# Design review of a nanobody against SecB

## The starting interface

The target was SecB, a bacterial protein-export chaperone. All structures were computed, and whether a change strengthened, weakened or preserved binding was likewise judged by computation rather than measured.

Target sequence: MTNGNGTPPEAAPPPQLNVLAQYTKDLSFENPNAPASLAPQPQQPAINIQINVGAKALAENEYEVTLSIEGKAEGASSLIFSFELQYAGVFRIVNVPQENLHPLVMIECPRLLFPFAREIIATAVRDGGFPPLMLDPVDFVGLYRQNMDRQAAEAQQASPN

Starting nanobody: EVQLVESGGGVVQPGGSLRLSCAASGFTISGSVMFWYRQAAGIERELIAAIGPFLPPTYVDSVKGRFTISRDNSENTMYLQMNSLRAEDTGLYYCARVDGIFYQKDEKIELIWGQGTLVTVSS

Backbone model:
Amino acid sequence: MTNGNGTPPEAAPPPQLNVLAQYTKDLSFENPNAPASLAPQPQQPAINIQINVGAKALAENEYEVTLSIEGKAEGASSLIFSFELQYAGVFRIVNVPQENLHPLVMIECPRLLFPFAREIIATAVRDGGFPPLMLDPVDFVGLYRQNMDRQAAEAQQASPN
Amino acid sequence: EVQLVESGGGVVQPGGSLRLSCAASGFTISGSVMFWYRQAAGIERELIAAIGPFLPPTYVDSVKGRFTISRDNSENTMYLQMNSLRAEDTGLYYCARVDGIFYQKDEKIELIWGQGTLVTVSS
């Protein structure tokens, strides 16, 4: 006598991601031409943002991911303000294919950090005497794809001359 | 051996719908970041959607609101539901996975591709 109610099939353990810690590694804000920089500008300042992601294995299944964001606001001929933020988290990741950890660490982990980094930057800019700078959502998948495409192009060009 | 097999392509009129499947073998998709790409004639492959194990899927602007990526872990299969299809959506559709190990700093990161499935949107 058998029934399907007594013993469920053994399932593979599900993937897990835990955020063990989050922290600012480095934060700077510069307003070098204050108070003149606070005067109304004849046209909107140019804002340039650079975003980079780094990762470091700390232990088996544990990684530090650092989201680095640099920005400058420039007027016609001078810097209005600049900032640099390195915001990081420690992630524990288990039950995932080892061969696919790289995109998980480089795409999903920084997506989890970004809302916090955005708020830190907005606050820093506001405290600098300017309207808060609210960064748009970042396309971390697109950034990751650009890195993969660059590496593929370099591999095709690696043939001896 | 890691393999990806796409299916579900076909001919459809503008405004129609199709559901593409990507059957995976040799690995489990539940812990993987998976991608959909498409390639129109004479154009390089473009990434259109990605799904990972923990966060909501992401899409390029041209397909947001029309395409939905999903997965069925029990069937080890990823899907792309395509609605409101346009002529511009015509092309070969590929699923892909990254092939690379996190701890190998000098290793090139490469994509593993399926064979592709053709979607034709014509009036």

Numbering is sequential along each chain and follows no antibody scheme. Target residues are marked as SecB's; all others belong to the nanobody.

The nanobody sat mainly on helices. In CDR1, V33 lay against SecB P103 and L104, while F35 joined L47 and A50 around SecB V141. In CDR2, F54 and L55 packed against the target, and the backbone of residues 54 to 56 hydrogen-bonded to SecB E108 and R111. CDR3 stretched from the strand residues A55, A57 and Y63 of SecB to its helical Y144 and M148.

## The CDR3 loop and the central helical face

Step 1 was G100L in CDR3, which our model estimated to diminish binding. G100 had formed a backbone-to-backbone hydrogen bond with SecB E99, and the leucine variant could not be placed reliably. Glycine may have allowed a close approach or backbone shape that leucine could not. The starting design was retained.

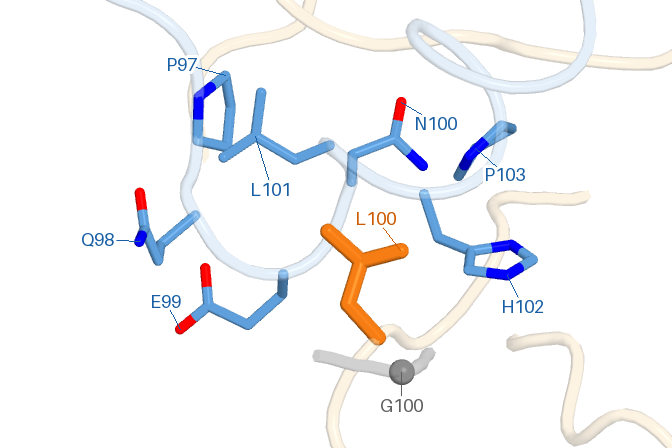
G100L laid onto the earlier pose near SecB E99, N100 and H102, with the old side chain gray, the new one orange and target residues blue. Dashes in these pictures mark polar contacts in a single prediction; only those that persist from model to model count as bonds in the text.

Step 2 compared Y103P with the best design so far: predicted stronger, and carried forward. The tyrosine had rested on SecB A57 and Y63 and hydrogen-bonded to the latter, whereas proline made no consistent contact. Elsewhere, G31 and S32 took over from V33 in hydrogen-bonding to SecB N100, and F102 reached SecB L101. The benefit was probably indirect, perhaps from proline restricting the loop's shape.

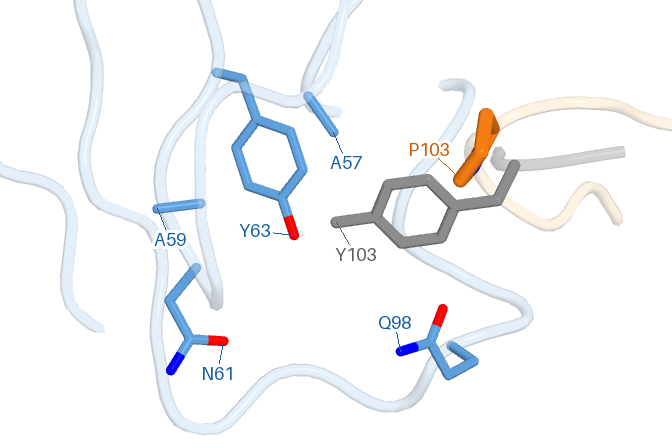
Y103P beside SecB A57 and Y63.

Step 3 paired S32A with G52L and was annotated as affinity-enhancing in the prediction. Alanine gave up the serine's hydrogen bond to SecB N100, and G31 lost its own. In CDR2, leucine packed against SecB I107 and E108, where glycine had only grazed the glutamate. The added packing may have outweighed the lost bonds, but neither change was tested alone. Both were carried forward.

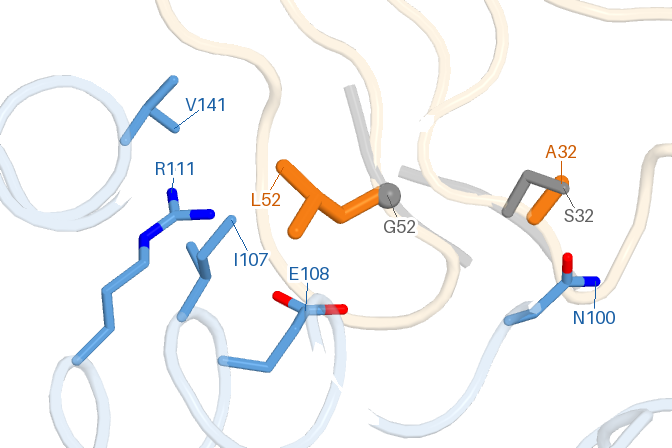
G52L and S32A with SecB N100, I107 and E108.

Step 4 combined L52G, F102P and Q104D, which seemed in the model to enhance affinity. Position 52 lost its new packing. F102 had covered SecB A55, K56, A57, Y63, L101 and H102, but proline only brushed the histidine. Position 104 traded a hydrogen bond to SecB H102 for contact with SecB K56 and A57.

The pose also shifted: F35 gained packing on SecB I107 and L47 on SecB V141, while R97 bonded to the backbone of SecB E99 and G100 lost its backbone bonds to the target. This reseating may explain how smaller side chains came out ahead. The variant became the best design so far.

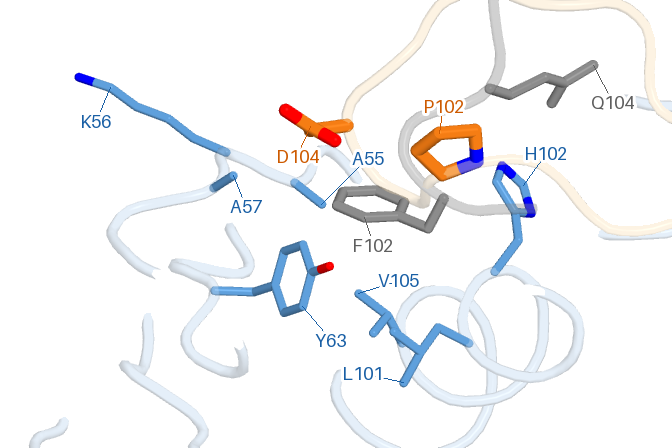
F102P and Q104D near SecB K56, A57, Y63 and H102.

## The helices and the patch around SecB L17

Step 5 made A32E, P102S and I109N, and our model estimated that they greatly diminished binding. E32 added a hydrogen bond to SecB N100, and S102, like proline, hardly met the target. I109 had contacted SecB H102, Y144, M148 and Q151, but asparagine kept only the histidine. A polar amide plausibly suited that largely hydrophobic surface poorly, though the other changes may have contributed. None was kept.

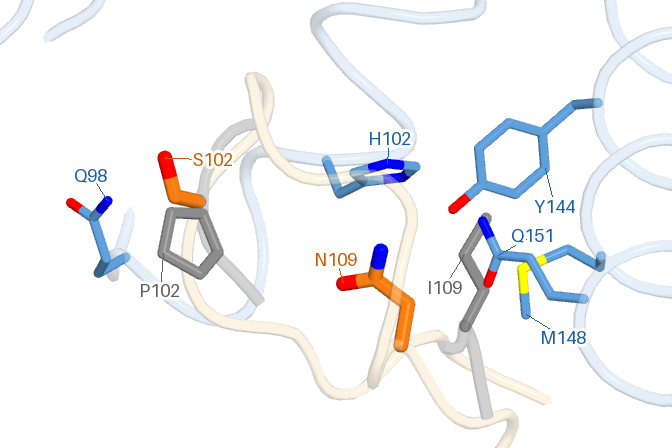
I109N and P102S with SecB Q98, H102, Y144, M148 and Q151.

Step 6 set A32S with F54R against the best design so far: predicted far weaker, and dropped. No reliable pose emerged. A32 had touched SecB N100, and the F54 ring had nestled among SecB P15, Q16, L17, L104 and E108. Arginine probably fitted this partly nonpolar patch badly despite the nearby glutamate, although its effect was not isolated.

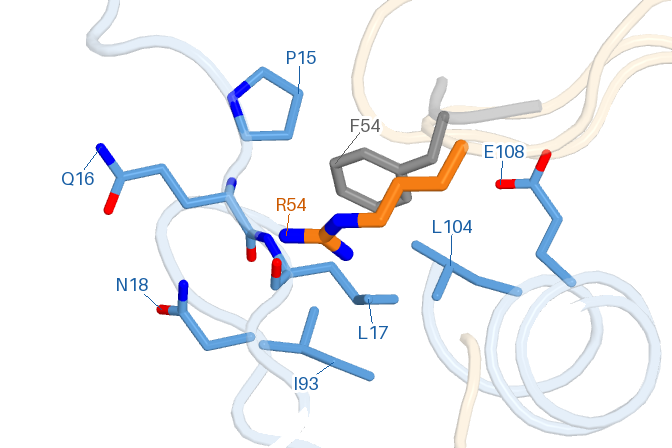
F54R laid onto the earlier pose among SecB P15, L17, L104 and E108.

Step 7, comprising V33K, V98K and E107Y, received a computed annotation of strongly affinity-reducing and was discarded. The variant's placement was too uncertain to assign contacts. Previously, V33 had lain on SecB P103 and L104, V98 had lain on SecB P103 and Y144, and the E107 backbone had bonded to SecB Q151. Burying lysine charges at the valine sites was a likely cost.

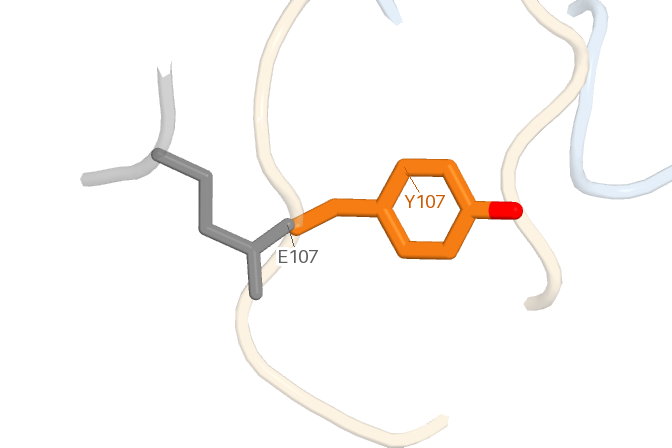
E107Y laid onto the earlier pose, with no SecB residue close enough to be drawn.

Step 8, F54I alone, seemed to diminish predicted affinity sharply and was not kept. Isoleucine preserved the backbone hydrogen bond to SecB E108, but its packing shrank to SecB L17. Hydrophobicity alone was apparently insufficient: the broad aromatic ring had spanned a patch that the shorter, branched side chain could not.

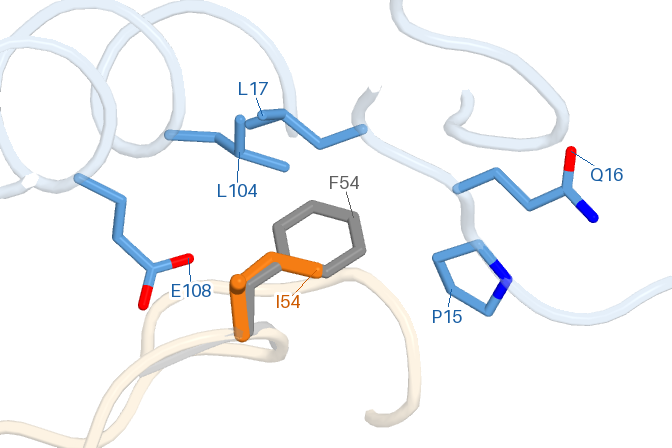
F54I with SecB P15, Q16, L17, L104 and E108.

Step 9 introduced G31M, V33Y and L55N, for which our model estimated much weaker binding. M31 reached SecB P15, P97 and N100, and Y33 extended to SecB I107 and hydrogen-bonded to SecB E108. However, N55 lacked the leucine's packing on SecB E108 and L112, F54 lost its backbone bond, and F35 and L47 came away from SecB I107 and V141. The bulkier residues may have won their contacts by displacing others. All three changes were dropped.

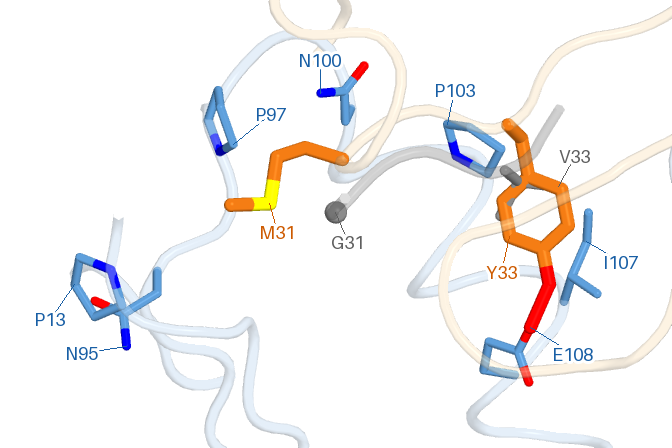
V33Y and G31M near SecB P97, N100, I107 and E108.

## The strand edge and the surface around SecB H102

Step 10 compared the reversion D104Q with the best design so far: far weaker in the prediction, so aspartate stayed. D104 had lain against SecB K56 and A57. Glutamine touched SecB A55 and K56 and bonded to the backbone of SecB A57. Although contacts formed elsewhere, I101 left SecB H102, P103 left SecB L101, and E107 lost its bond to SecB Q151. Aspartate's negative charge may have complemented the lysine and helped position the loop.

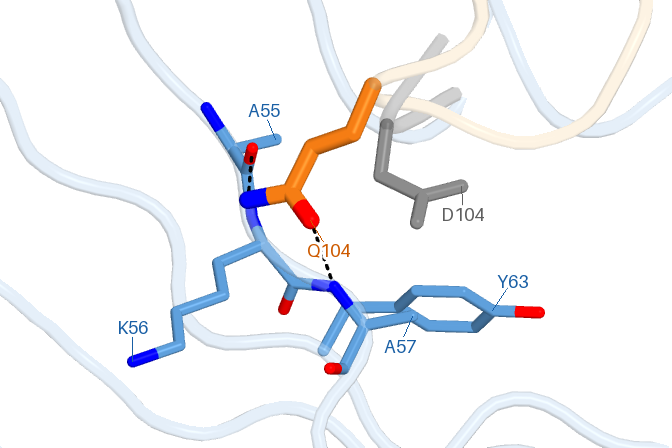
D104Q beside SecB A55, K56, A57 and Y63.

Step 11 grouped G52A, R97I and E107D, annotated by the model as strongly affinity-reducing. Alanine gained contact with SecB E108, but isoleucine could not reproduce the arginine's hydrogen bond to the SecB E99 backbone. Position 107 also lost its bond to SecB Q151, and L47 left SecB V141. These losses probably outweighed the extra methyl contact, and the group was set aside.

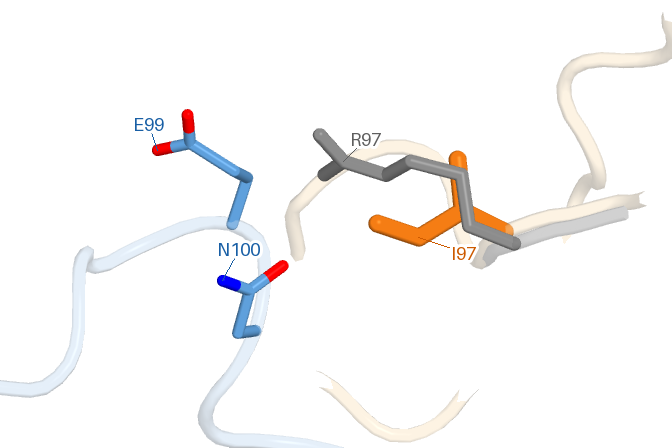
R97I next to SecB E99 and N100.

Step 12 brought together P53G, I101R and P103Y, which seemed to lower modelled affinity greatly. Glycine exchanged proline's packing on SecB P15 and L104 for a backbone bond to SecB E108, and arginine lost isoleucine's contact with SecB H102. P103, which by now rested on SecB Y63, L101, H102 and V105, gave way to a tyrosine leaning toward SecB A55 and A57, while D104 lost its strand contacts. Removing two prolines may also have loosened the loops. None of this was carried forward.

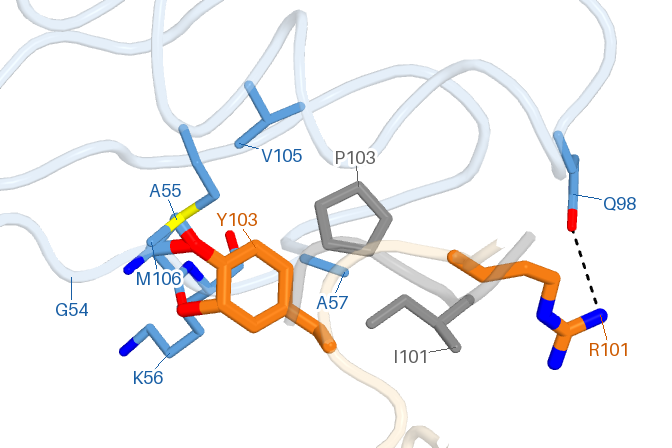
P103Y and I101R near SecB A55, A57, Q98 and V105, with the old nanobody laid onto the new pose.

Step 13 was P102T, which our model estimated to weaken binding substantially. Proline had only skimmed SecB H102, and threonine only skimmed SecB Q98 and H102, so the contacts did not explain the result. Proline, which was retained, may have mattered by constraining the backbone.

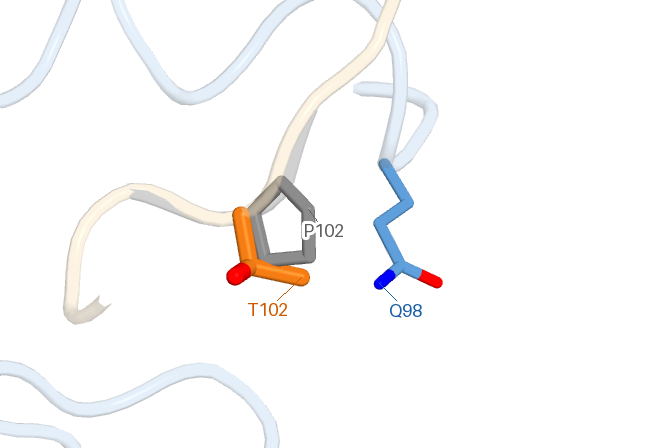
P102T near SecB Q98.

Step 14 weighed I101F against the best design so far: predicted much weaker, and not adopted. Both side chains packed against SecB H102, but with phenylalanine the hydrogen bonds from R97 to SecB E99 and from E107 to SecB Q151 disappeared, and D104 left SecB K56. The larger ring may have pushed the surrounding loop out of place.

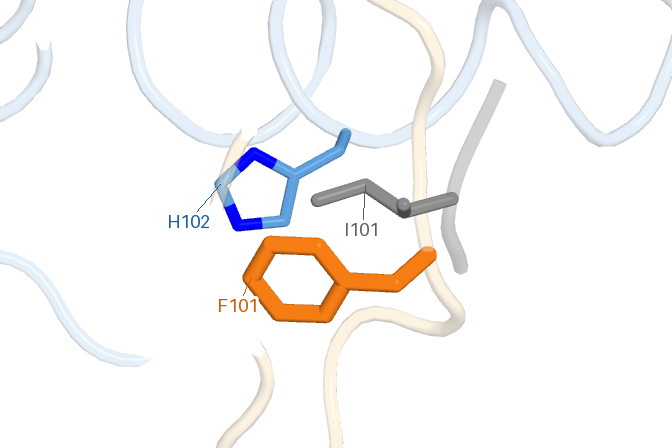
I101F against SecB H102.

Step 15 paired P56W with D104W, and its computed annotation was strongly affinity-reducing. W56 kept the backbone bond to SecB R111 and added packing there. W104 touched SecB A57 and Y63 but not SecB K56, and the hydrogen bonds of R97 and E107 were lost. As with D104Q, removing the aspartate may have unsettled CDR3, though P56W could have shared the blame. Neither was kept.

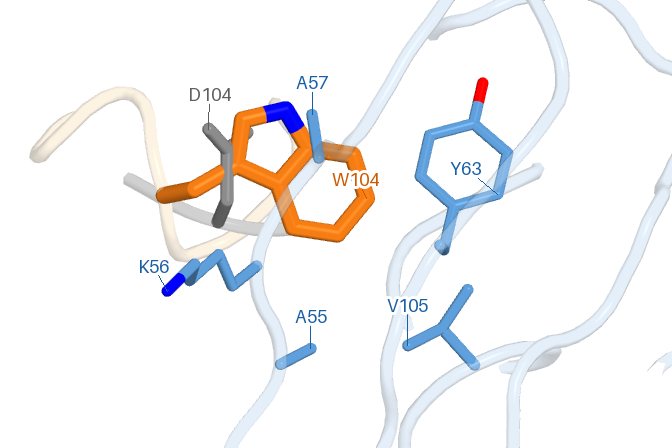
D104W beside SecB K56, A57 and Y63.

## The whole interface

The best design overall came from step 4 and differed from the start by S32A, F102P, Y103P and Q104D. It was predicted to bind far better than the starting nanobody, with a confidently modelled interface.

Final nanobody: EVQLVESGGGVVQPGGSLRLSCAASGFTISGAVMFWYRQAAGIERELIAAIGPFLPPTYVDSVKGRFTISRDNSENTMYLQMNSLRAEDTGLYYCARVDGIPPDKDEKIELIWGQGTLVTVSS

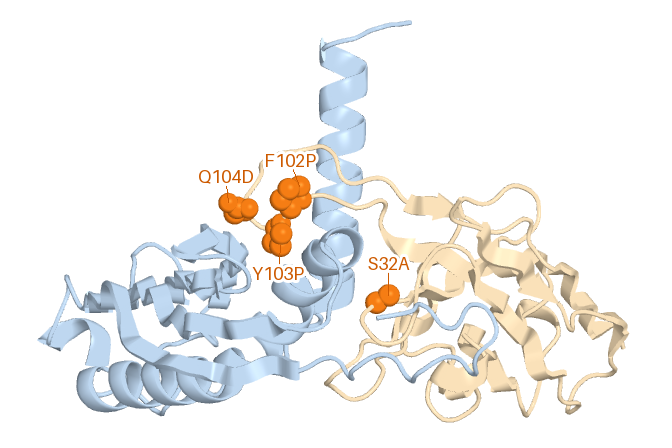
The final complex, with SecB pale blue, the nanobody pale orange and the side chains that differ from the start as orange spheres.

The predictions favored nonpolar coverage of SecB's helices: V33 and V98 around SecB P103, F35 and L47 at SecB V141, L55 at SecB L112, and I109 at SecB Y144 and M148. Support for these came from contacts or grouped changes, as it did for the hydrogen bonds from the CDR2 backbone, R97 and E107. Single changes gave firmer support for an aromatic ring at 54, isoleucine over phenylalanine at 101, prolines at 102 and 103, and aspartate at 104 beside SecB K56.

The predictions disfavored leucine in place of G100, and variants that put charged or polar side chains on the nonpolar patches. Added bulk also fared poorly when its new contacts came at the expense of those the neighboring residues already made.